# Shaping a nanobody for an acidic site on a Streptomyces protein

A run of acidic residues is awkward to bind: its carboxylates and backbone groups are well served by water, and a binder must replace whatever it displaces. This site, on a Streptomyces protein of peptidase inhibitor family I36, places such a loop near a hydrophobic patch, so one nanobody has to suit both.

Target: ALVAAALGLVMLQDAPSAEAAQGYERCPIGHACFFSERDGQGEMCGWYDDEEDWQKGIIVCDWGRDSAPRSAVNNGYQGDPLDDVQYYRGAAYEEPLGCLQSNEARNLSPVAVRSLKWLPDC

Starting nanobody: QVQLVESGGGLVQAGGSLRLSCAASGRPVSEYTTGWFRQAPGKERDIVAAIDRPGGFTYYADSVKGRFTISRDNAKNTVYLQMNSLKPEDTAVYYCNAERRSRSLDDDEDSWGQGTQVTVSS

The two are predicted to dock like this:
């Protein structure tokens, strides 16, 4: 009973809720996206290419000025040579914070993010 | 390198509308993340709106959300900015920008048009 309950909880925790799946589905194919709330909820910023400063340049993440991202998804094309994405606390790829593998979605520690770069492997 | 020519600026009364065009030549505009920036006298050049290379993600500055719409016509190799409900604070020189910041490729490119004046009278 406890083993079955634990496996049931693991299965529920491993599978995204319907709300989380709908939140992450907002991220267009080929992009990495970051969300202002957990589980793909809230406002979204997304990038197809490398981004050296979330707050300057062409694609800007306005809410990221005042809020750390709380979840992210790598909806990049599986099998591209550069299909993992590393994200950084500083602009210009300074201070690496973490890396999302292809098709990975997860909740993040609430630390500011200012840049990201696509890599072949995390 | 892509060449960019803006048009469609002019003098308009508050509450009016204008459509800016950014005609690209030399390379397909779909190979670039493209956007509109504006610069009022004595101010820094600020992002207004942007559309990424695949067209899956757009960005709008808070000051123009709901009033401005960016679009791209790949067959005409042109990016547009539809500006509605114009206010005197929208007065600026508007610049079209096209850039490639592709995933760690050495083929980065950053091209600007010469700008088009928009003046909104009260």
């Amino acid at each position: 009973a406890l083993v079955a309950a634990a496996l049931g909880l693991v299965m529920l925790q491993d599978a995204p809720s319907a709300e989380a799946a709908q939140g992450y589905e907002r991220c267009p194919i080929g992009h990495a996206c970051f969300f202002s709330e957990r589980d793909g909820q809230g406002e979204m910023c997304g990038w197809y290419d490398d981004e050296e400063d979330w707050q300057k340049g062409i694609i800007v993440c306005d809410w990221g000025r005042d809020s750390a991202p709380r979840s992210a998804v790598n909806n990049g094309y599986q099998g591209d040579p550069l299909d993992d994405v590393q994200y950084y606390r500083g602009a210009a790829y300074e201070e690496p914070l973490g890396c999302l593998q292809s098709n990975e979605a997860r909740n993040l520690s609430p630390v500011a993010v200012r840049s990201l770069k696509w890599l072949p492997d995390c | 390198q892509v060449q960019l020519v803006e048009s469609g600026g002019g003098l308009v009364q508050a509450g009016g509308s204008l459509r800016l065009s950014c005609a690209a030549s030399g390379r397909p505009v779909s190979e670039y993340t493209t956007g509109w920036f504006r610069q009022a006298p004595g101010k820094e050049r600020d992002i207004v709106a942007a559309i990424d290379r695949p067209g899956g993600f757009t960005y709008y500055a808070d000051s123009v959300k709901g009033r401005f719409t960016i679009s791209r016509d790949n067959a005409k190799n042109t990016v547009y900015l539809q500006m509605n409900s114009l206010k005197p604070e929208d007065t600026a020189v508007y610049y079209c920008n096209a850039e490639r910041r592709s995933r760690s490729l050495d083929d980065d490119e950053d091209s600007w048009g010469q700008g088009t004046q928009v003046t909104v009278s009260s």

All structures and binding outcomes here are computed, with no experiment behind them. Numbering is sequential along each chain and follows no antibody scheme. Each trial mutates the nanobody and compares it with the reference, the best design so far.

## Trial 1: Thr34 and Arg103

Threonine 34 goes to alanine and arginine 103 to proline. Thr34, in CDR1, only grazes target Ile58. Arg103, in CDR3, hydrogen-bonds to the backbone of target Gly30, Tyr48 and Leu82, forms a salt bridge with Asp80, and packs against Leu82 and Trp118.

Introducing the pair lowers predicted affinity, and no reliable pose emerges. Losing arginine's network is the likelier cause, though the two mutations are not separated here. The starting design remains the reference.

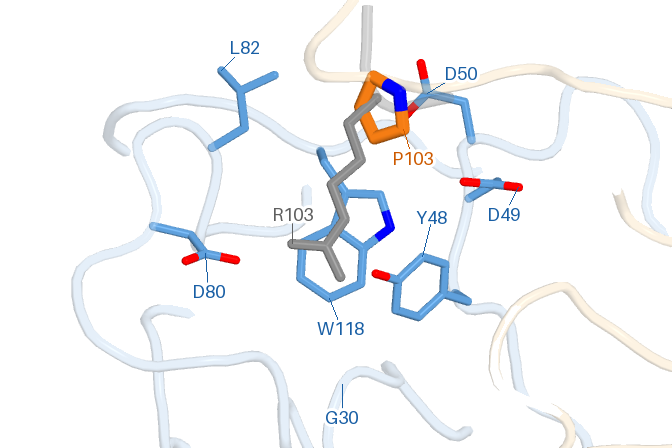
Arginine 103 to proline, with the old side chain gray, the new one orange and target residues, including Tyr48, Asp80 and Trp118, blue. Only one of the repeated predictions is pictured each time, with dashes for its possible hydrogen bonds; the discussion ignores those that don't recur across predictions.

## Trial 2: Tyr59 and Ser104

Tyrosine 59 goes to glutamate and serine 104 to glycine. Tyr59, in CDR2, packs against target Val60 and Asp62 and hydrogen-bonds to the latter. Ser104, in CDR3, brushes target Asp50 and Leu82.

The variant shows improved predicted binding and becomes the reference. Glu59 makes no lasting contact, while the Gly104 backbone hydrogen-bonds to target Asp50. A like-charge encounter between binder Asp62 and target Asp62 disappears, as does Arg103's salt bridge, which later models recover. Either mutation could account for the gain.

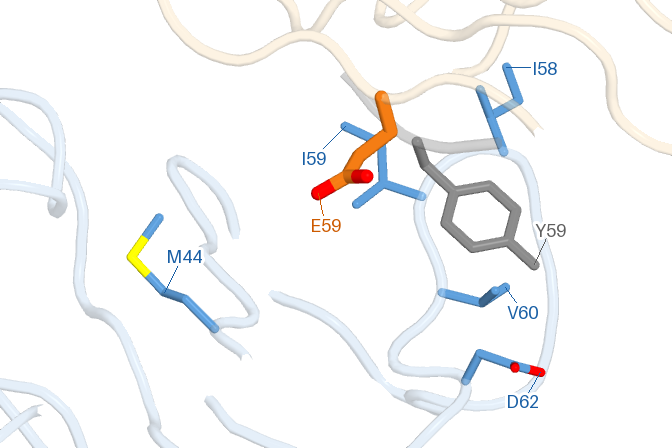
Tyrosine 59 to glutamate near target Ile59, Val60 and Asp62.

## Trial 3: Ser102

Serine 102, in CDR3, goes to glycine. The serine makes only slight contact with target Asp49 and Asp50.

Modelled binding is stronger, and Gly102 is carried forward. It forms a backbone-to-backbone hydrogen bond with target Asp50, while binder Arg53 and Arg101 gain packing against target Asp49, and binder Ala50 against target Ile59. Removing the side chain probably lets the two backbones approach.

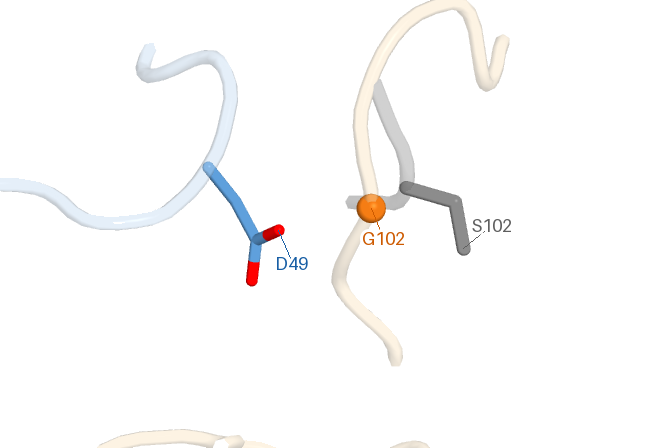
Serine 102 to glycine beside target Asp49.

## Trial 4: Leu105

Leucine 105, a CDR3 residue that skims target Asp50, goes to histidine.

With histidine, the complex is expected to be less stable, so leucine stays. His105 skims Asp50 too, and the contacts do not explain the loss.

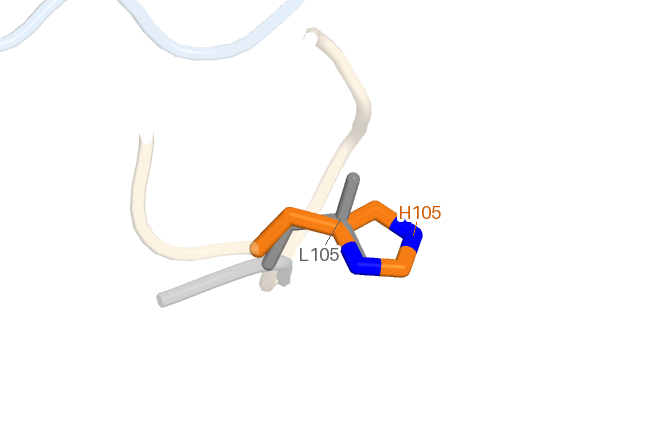
Leucine 105 to histidine, with no target residue near enough to draw.

## Trial 5: Gly56

Glycine 56, in CDR2, goes to valine. The glycine lies just within reach of target Pro28 and His31.

The predicted effect is about neutral, and the reference stands. Val56 packs against both residues, but extra contact alone brings no clear gain.

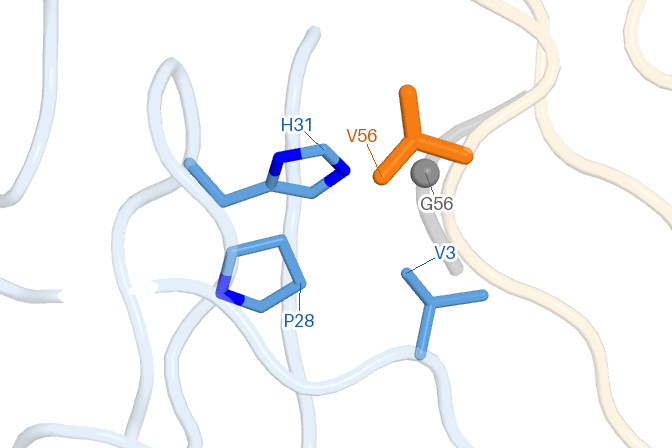
Glycine 56 to valine near target Pro28 and His31.

## Trial 6: Thr33

Threonine 33, in CDR1, goes to tyrosine. The threonine rests on target Ile58 and Ile59.

For predicted binding, the mutation is harmful and is dropped. Tyr33 touches the same isoleucines. Binder Phe57 and Glu59 gain contacts, but binder Asn97 loses its packing against target Ile58. The ring may be too bulky for this spot.

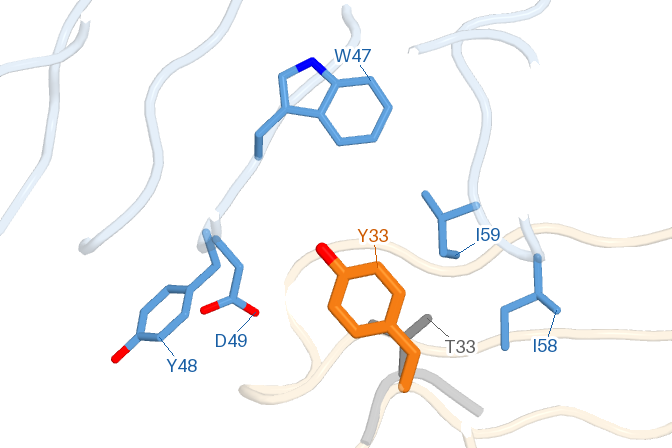
Threonine 33 to tyrosine by target Tyr48, Ile58 and Ile59.

## Trial 7: Arg103

Arginine 103 goes to isoleucine. The arginine ties together three target backbone sites, Asp80 and the side chains of Leu82 and Trp118.

Introducing isoleucine sharply reduces predicted affinity, so arginine stays. Ile103 finds no stable contact, and binder Gly102 loses its bond to target Asp50. A short hydrocarbon presumably cannot replace arginine's reach, charge and hydrogen-bond donors.

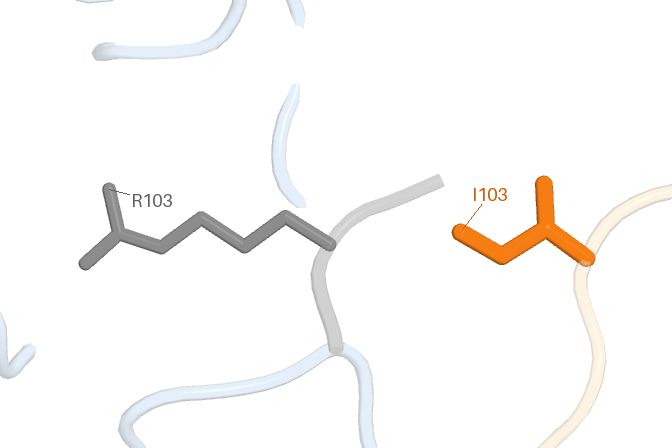
Arginine 103 to isoleucine, with the old binder laid onto the new pose.

## Trial 8: Glu59 and Arg101

Glutamate 59 goes to aspartate and arginine 101 to lysine. Glu59 at most grazes target Ile59 and Val60. Arg101, in CDR3, packs against target Asp49 and pairs with Glu51.

The variant shows essentially unchanged predicted binding and is not adopted. Asp59 has no persistent contact, while Lys101 keeps both the packing and the salt bridge. Either long, positive side chain seems to serve at 101.

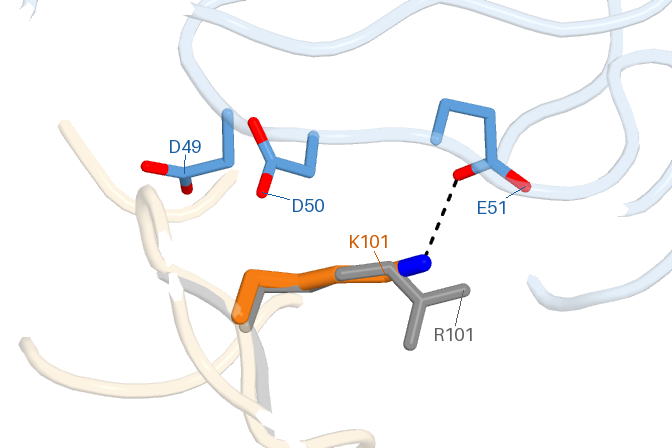
Arginine 101 to lysine beside target Asp49, Asp50 and Glu51.

## Trial 9: Arg53

Arginine 53, in CDR2, goes to tyrosine. The arginine packs against target Tyr48 and Asp49 and forms a salt bridge with Asp49.

Computed binding is much weaker, and the reference stands. Tyr53 keeps the packing but offers only a neutral hydrogen bond to Asp49, and binder Arg101 loses its contact with that aspartate. Positive charge appears to matter here.

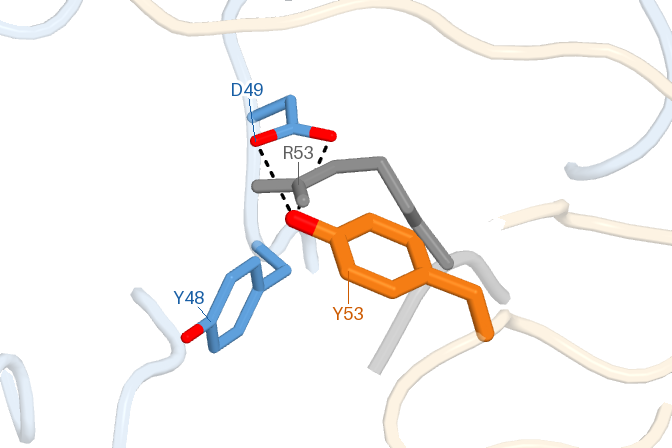
Arginine 53 to tyrosine against target Tyr48 and Asp49.

## Trial 10: Asp108

Aspartate 108, a CDR3 residue with no regular target contact, goes to proline.

With proline, the complex is expected to be about as stable as before, and aspartate is kept. Pro108 makes no regular contact either, consistent with a peripheral position.

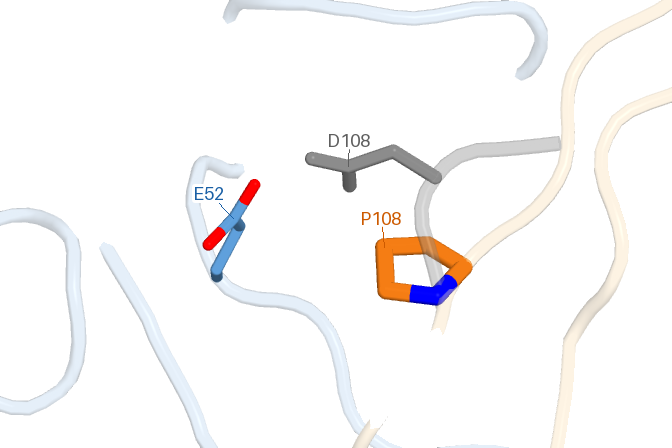
Aspartate 108 to proline near target Glu52.

## Trial 11: Gly104

Glycine 104, whose backbone hydrogen-bonds to target Asp50, goes to lysine.

The predicted effect is strongly unfavorable, so glycine stays. Lys104 packs against target Leu82, but binder positions 102 and 104 both lose their bonds to target Asp50. Even beside an acidic loop, positive charge apparently cannot make up for a disturbed backbone fit.

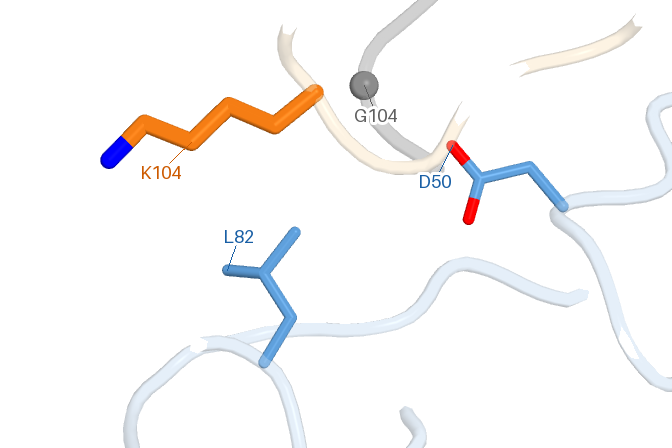
Glycine 104 to lysine near target Asp50 and Leu82.

## Trial 12: Arg103 and Asp108

Arginine 103 goes to serine and aspartate 108 to histidine. Arg103 holds its network around target Tyr48, Asp80 and Trp118, while Asp108 has no settled partner.

For modelled binding, the pair is very harmful and is discarded. Ser103 merely brushes target Tyr93 and Lys117, His108 grazes target Glu52, and both binder glycines lose their bonds to target Asp50. Trials 7 and 10 point toward the missing arginine, although neither mutation is isolated.

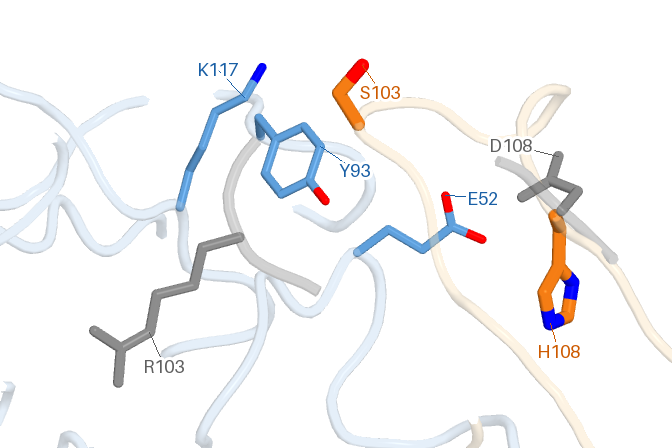
Arginine 103 to serine and aspartate 108 to histidine, with the old binder laid onto the new pose and target Glu52, Tyr93 and Lys117 drawn.

## Trial 13: Pro54

Proline 54, a CDR2 residue that packs against target Tyr48, goes to valine.

Introducing valine raises predicted affinity, making this the reference. Val54 keeps the Tyr48 contact, and binder Phe57 gains packing against target His31 and Cys33. Releasing proline's backbone constraint may help CDR2 settle.

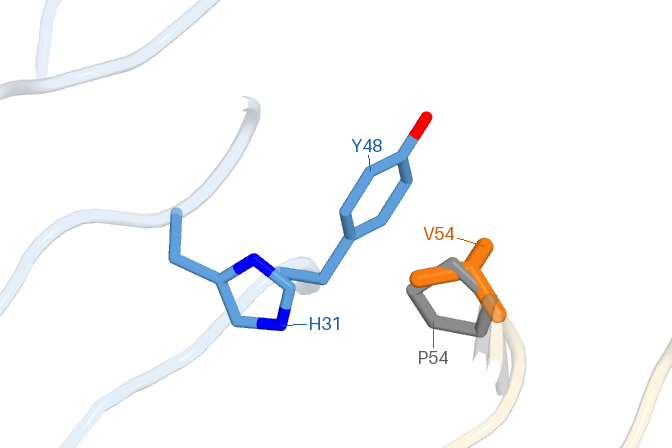
Proline 54 to valine near target His31 and Tyr48.

## Trial 14: Arg103

Arginine 103 goes to proline, this time alone. The arginine still bonds to the target backbone and Asp80 and lies against Leu82 and Trp118.

The variant shows greatly reduced predicted binding and is set aside. Pro103, which has no hydrogen-bond donor, holds no contact, and binder Phe57 loses its new packing. This mutation could therefore explain trial 1 by itself.

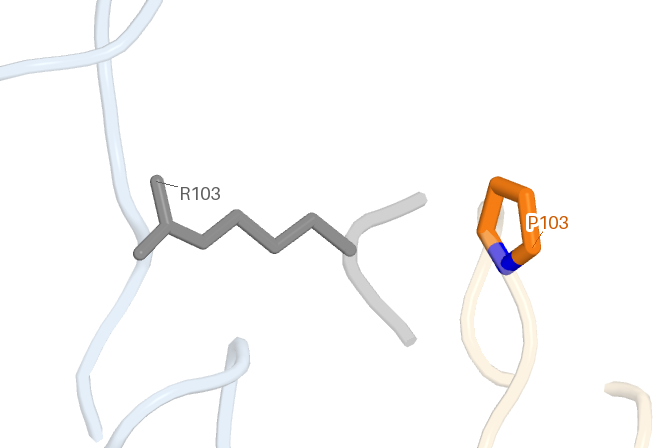
Arginine 103 to proline, with the old binder laid onto the new pose.

## Trial 15: Arg101 and Gly102

Arginine 101 goes to leucine and glycine 102 to alanine. Arg101 packs against target Asp49 and pairs with Glu51, while Gly102 bonds to the Asp50 backbone.

Predicted binding is far weaker, and neither mutation is kept. The backbone bond shifts to Leu101, Ala102 hardly reaches the target, and the salt bridges to target Glu51 and Asp80 vanish. Lost charge and added bulk may both contribute.

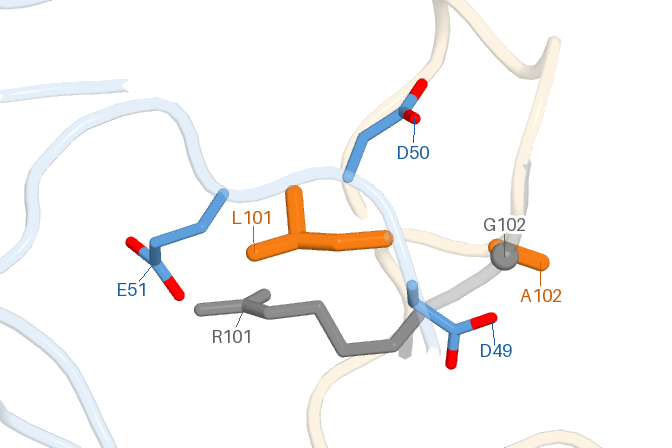
Arginine 101 to leucine and glycine 102 to alanine by target Asp49, Asp50 and Glu51.

## Trial 16: Phe57

Phenylalanine 57, in CDR2, goes to tryptophan. The phenylalanine lies against target Pro28, His31, Cys33, Met44 and Gly46.

With tryptophan, the complex is expected to be more stable, and this becomes the reference. Trp57 keeps Pro28, Met44 and Gly46, trading His31 and Cys33 for Cys45 and Ile59. The broader ring probably covers this largely nonpolar surface better.

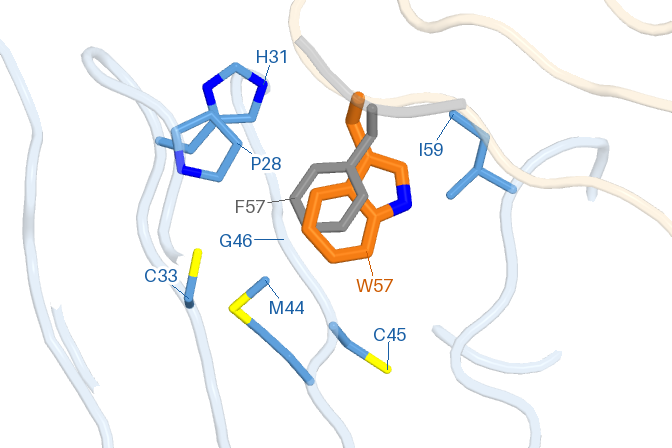
Phenylalanine 57 to tryptophan among target Pro28, Met44, Cys45, Gly46 and Ile59.

## Trial 17: Gly102

Glycine 102, bonded backbone to backbone with target Asp50, goes to leucine.

The predicted effect is unfavorable, so glycine stays. Leu102 only skims target Asp49 and Asp50. As in trial 15, the backbone bond moves to binder position 101 and the salt bridges to target Glu51 and Asp80 disappear. A side chain here seems to push CDR3 out of register.

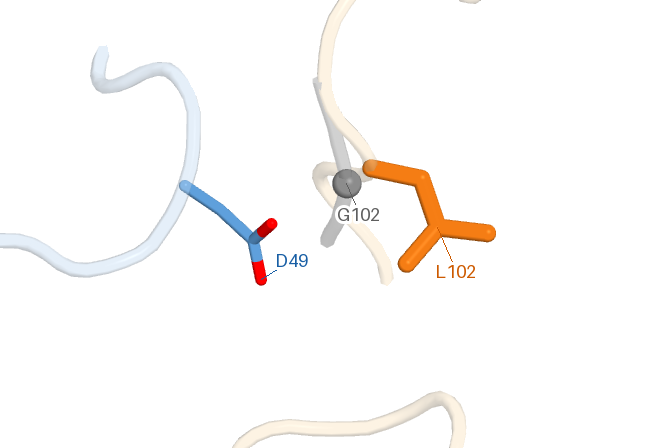
Glycine 102 to leucine beside target Asp49.

## Trial 18: Arg103

Arginine 103 goes to tyrosine. The arginine engages target Gly30, Tyr48, Asp80, Leu82 and Trp118.

For predicted binding, the mutation is severely harmful and is dropped. No trustworthy pose emerges, suggesting that a ring with one hydroxyl cannot substitute for a charged guanidinium group.

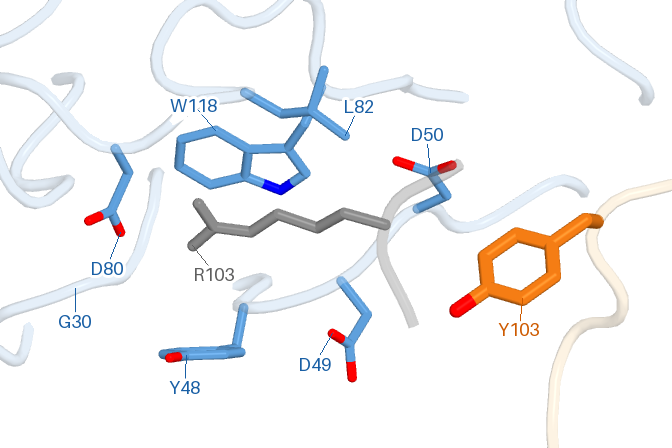
Arginine 103 to tyrosine, laid onto the reference pose near target Tyr48, Asp80, Leu82 and Trp118.

## What this target wants from a binder

The best design comes from trial 16 and carries Val54, Trp57, Glu59, Gly102 and Gly104. Its interface is confidently modelled, and its predicted binding is far better than the start's.

Final nanobody: QVQLVESGGGLVQAGGSLRLSCAASGRPVSEYTTGWFRQAPGKERDIVAAIDRVGGWTEYADSVKGRFTISRDNAKNTVYLQMNSLKPEDTAVYYCNAERRGRGLDDDEDSWGQGTQVTVSS

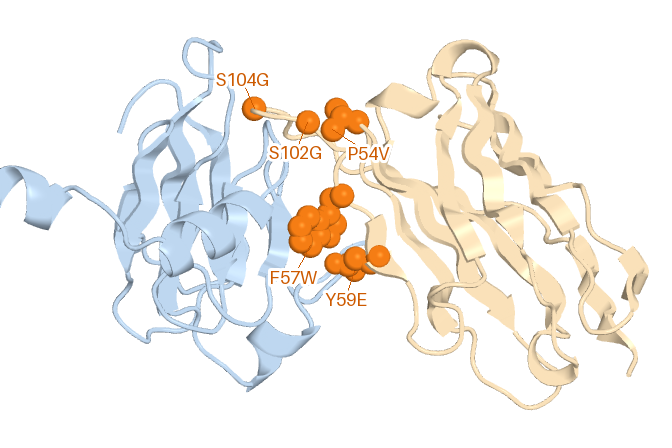
The final complex, with the target pale blue, the binder pale orange and the side chains that differ from the start as orange spheres.

The predictions favor arginine at binder position 103, where it joins target backbone groups, Asp80, Leu82 and Trp118. Flanking glycines at 102 and 104 suit backbone bonding to target Asp50. Positive charge is favored opposite the target's acids: arginine at binder 53 for Asp49, and arginine or apparently lysine at binder 101 for Glu51.

On the nonpolar side, the models prefer binder Trp57 over the target strand from Met44 to Gly46, binder Val54 against target Tyr48, and a compact binder Thr33 on target Ile58 and Ile59. Binder positions 56 and 108 look more tolerant.

The predictions argue against replacing Arg103, neutralizing Arg53, adding side chains at 102 or 104, and placing tyrosine at 33 or histidine at 105.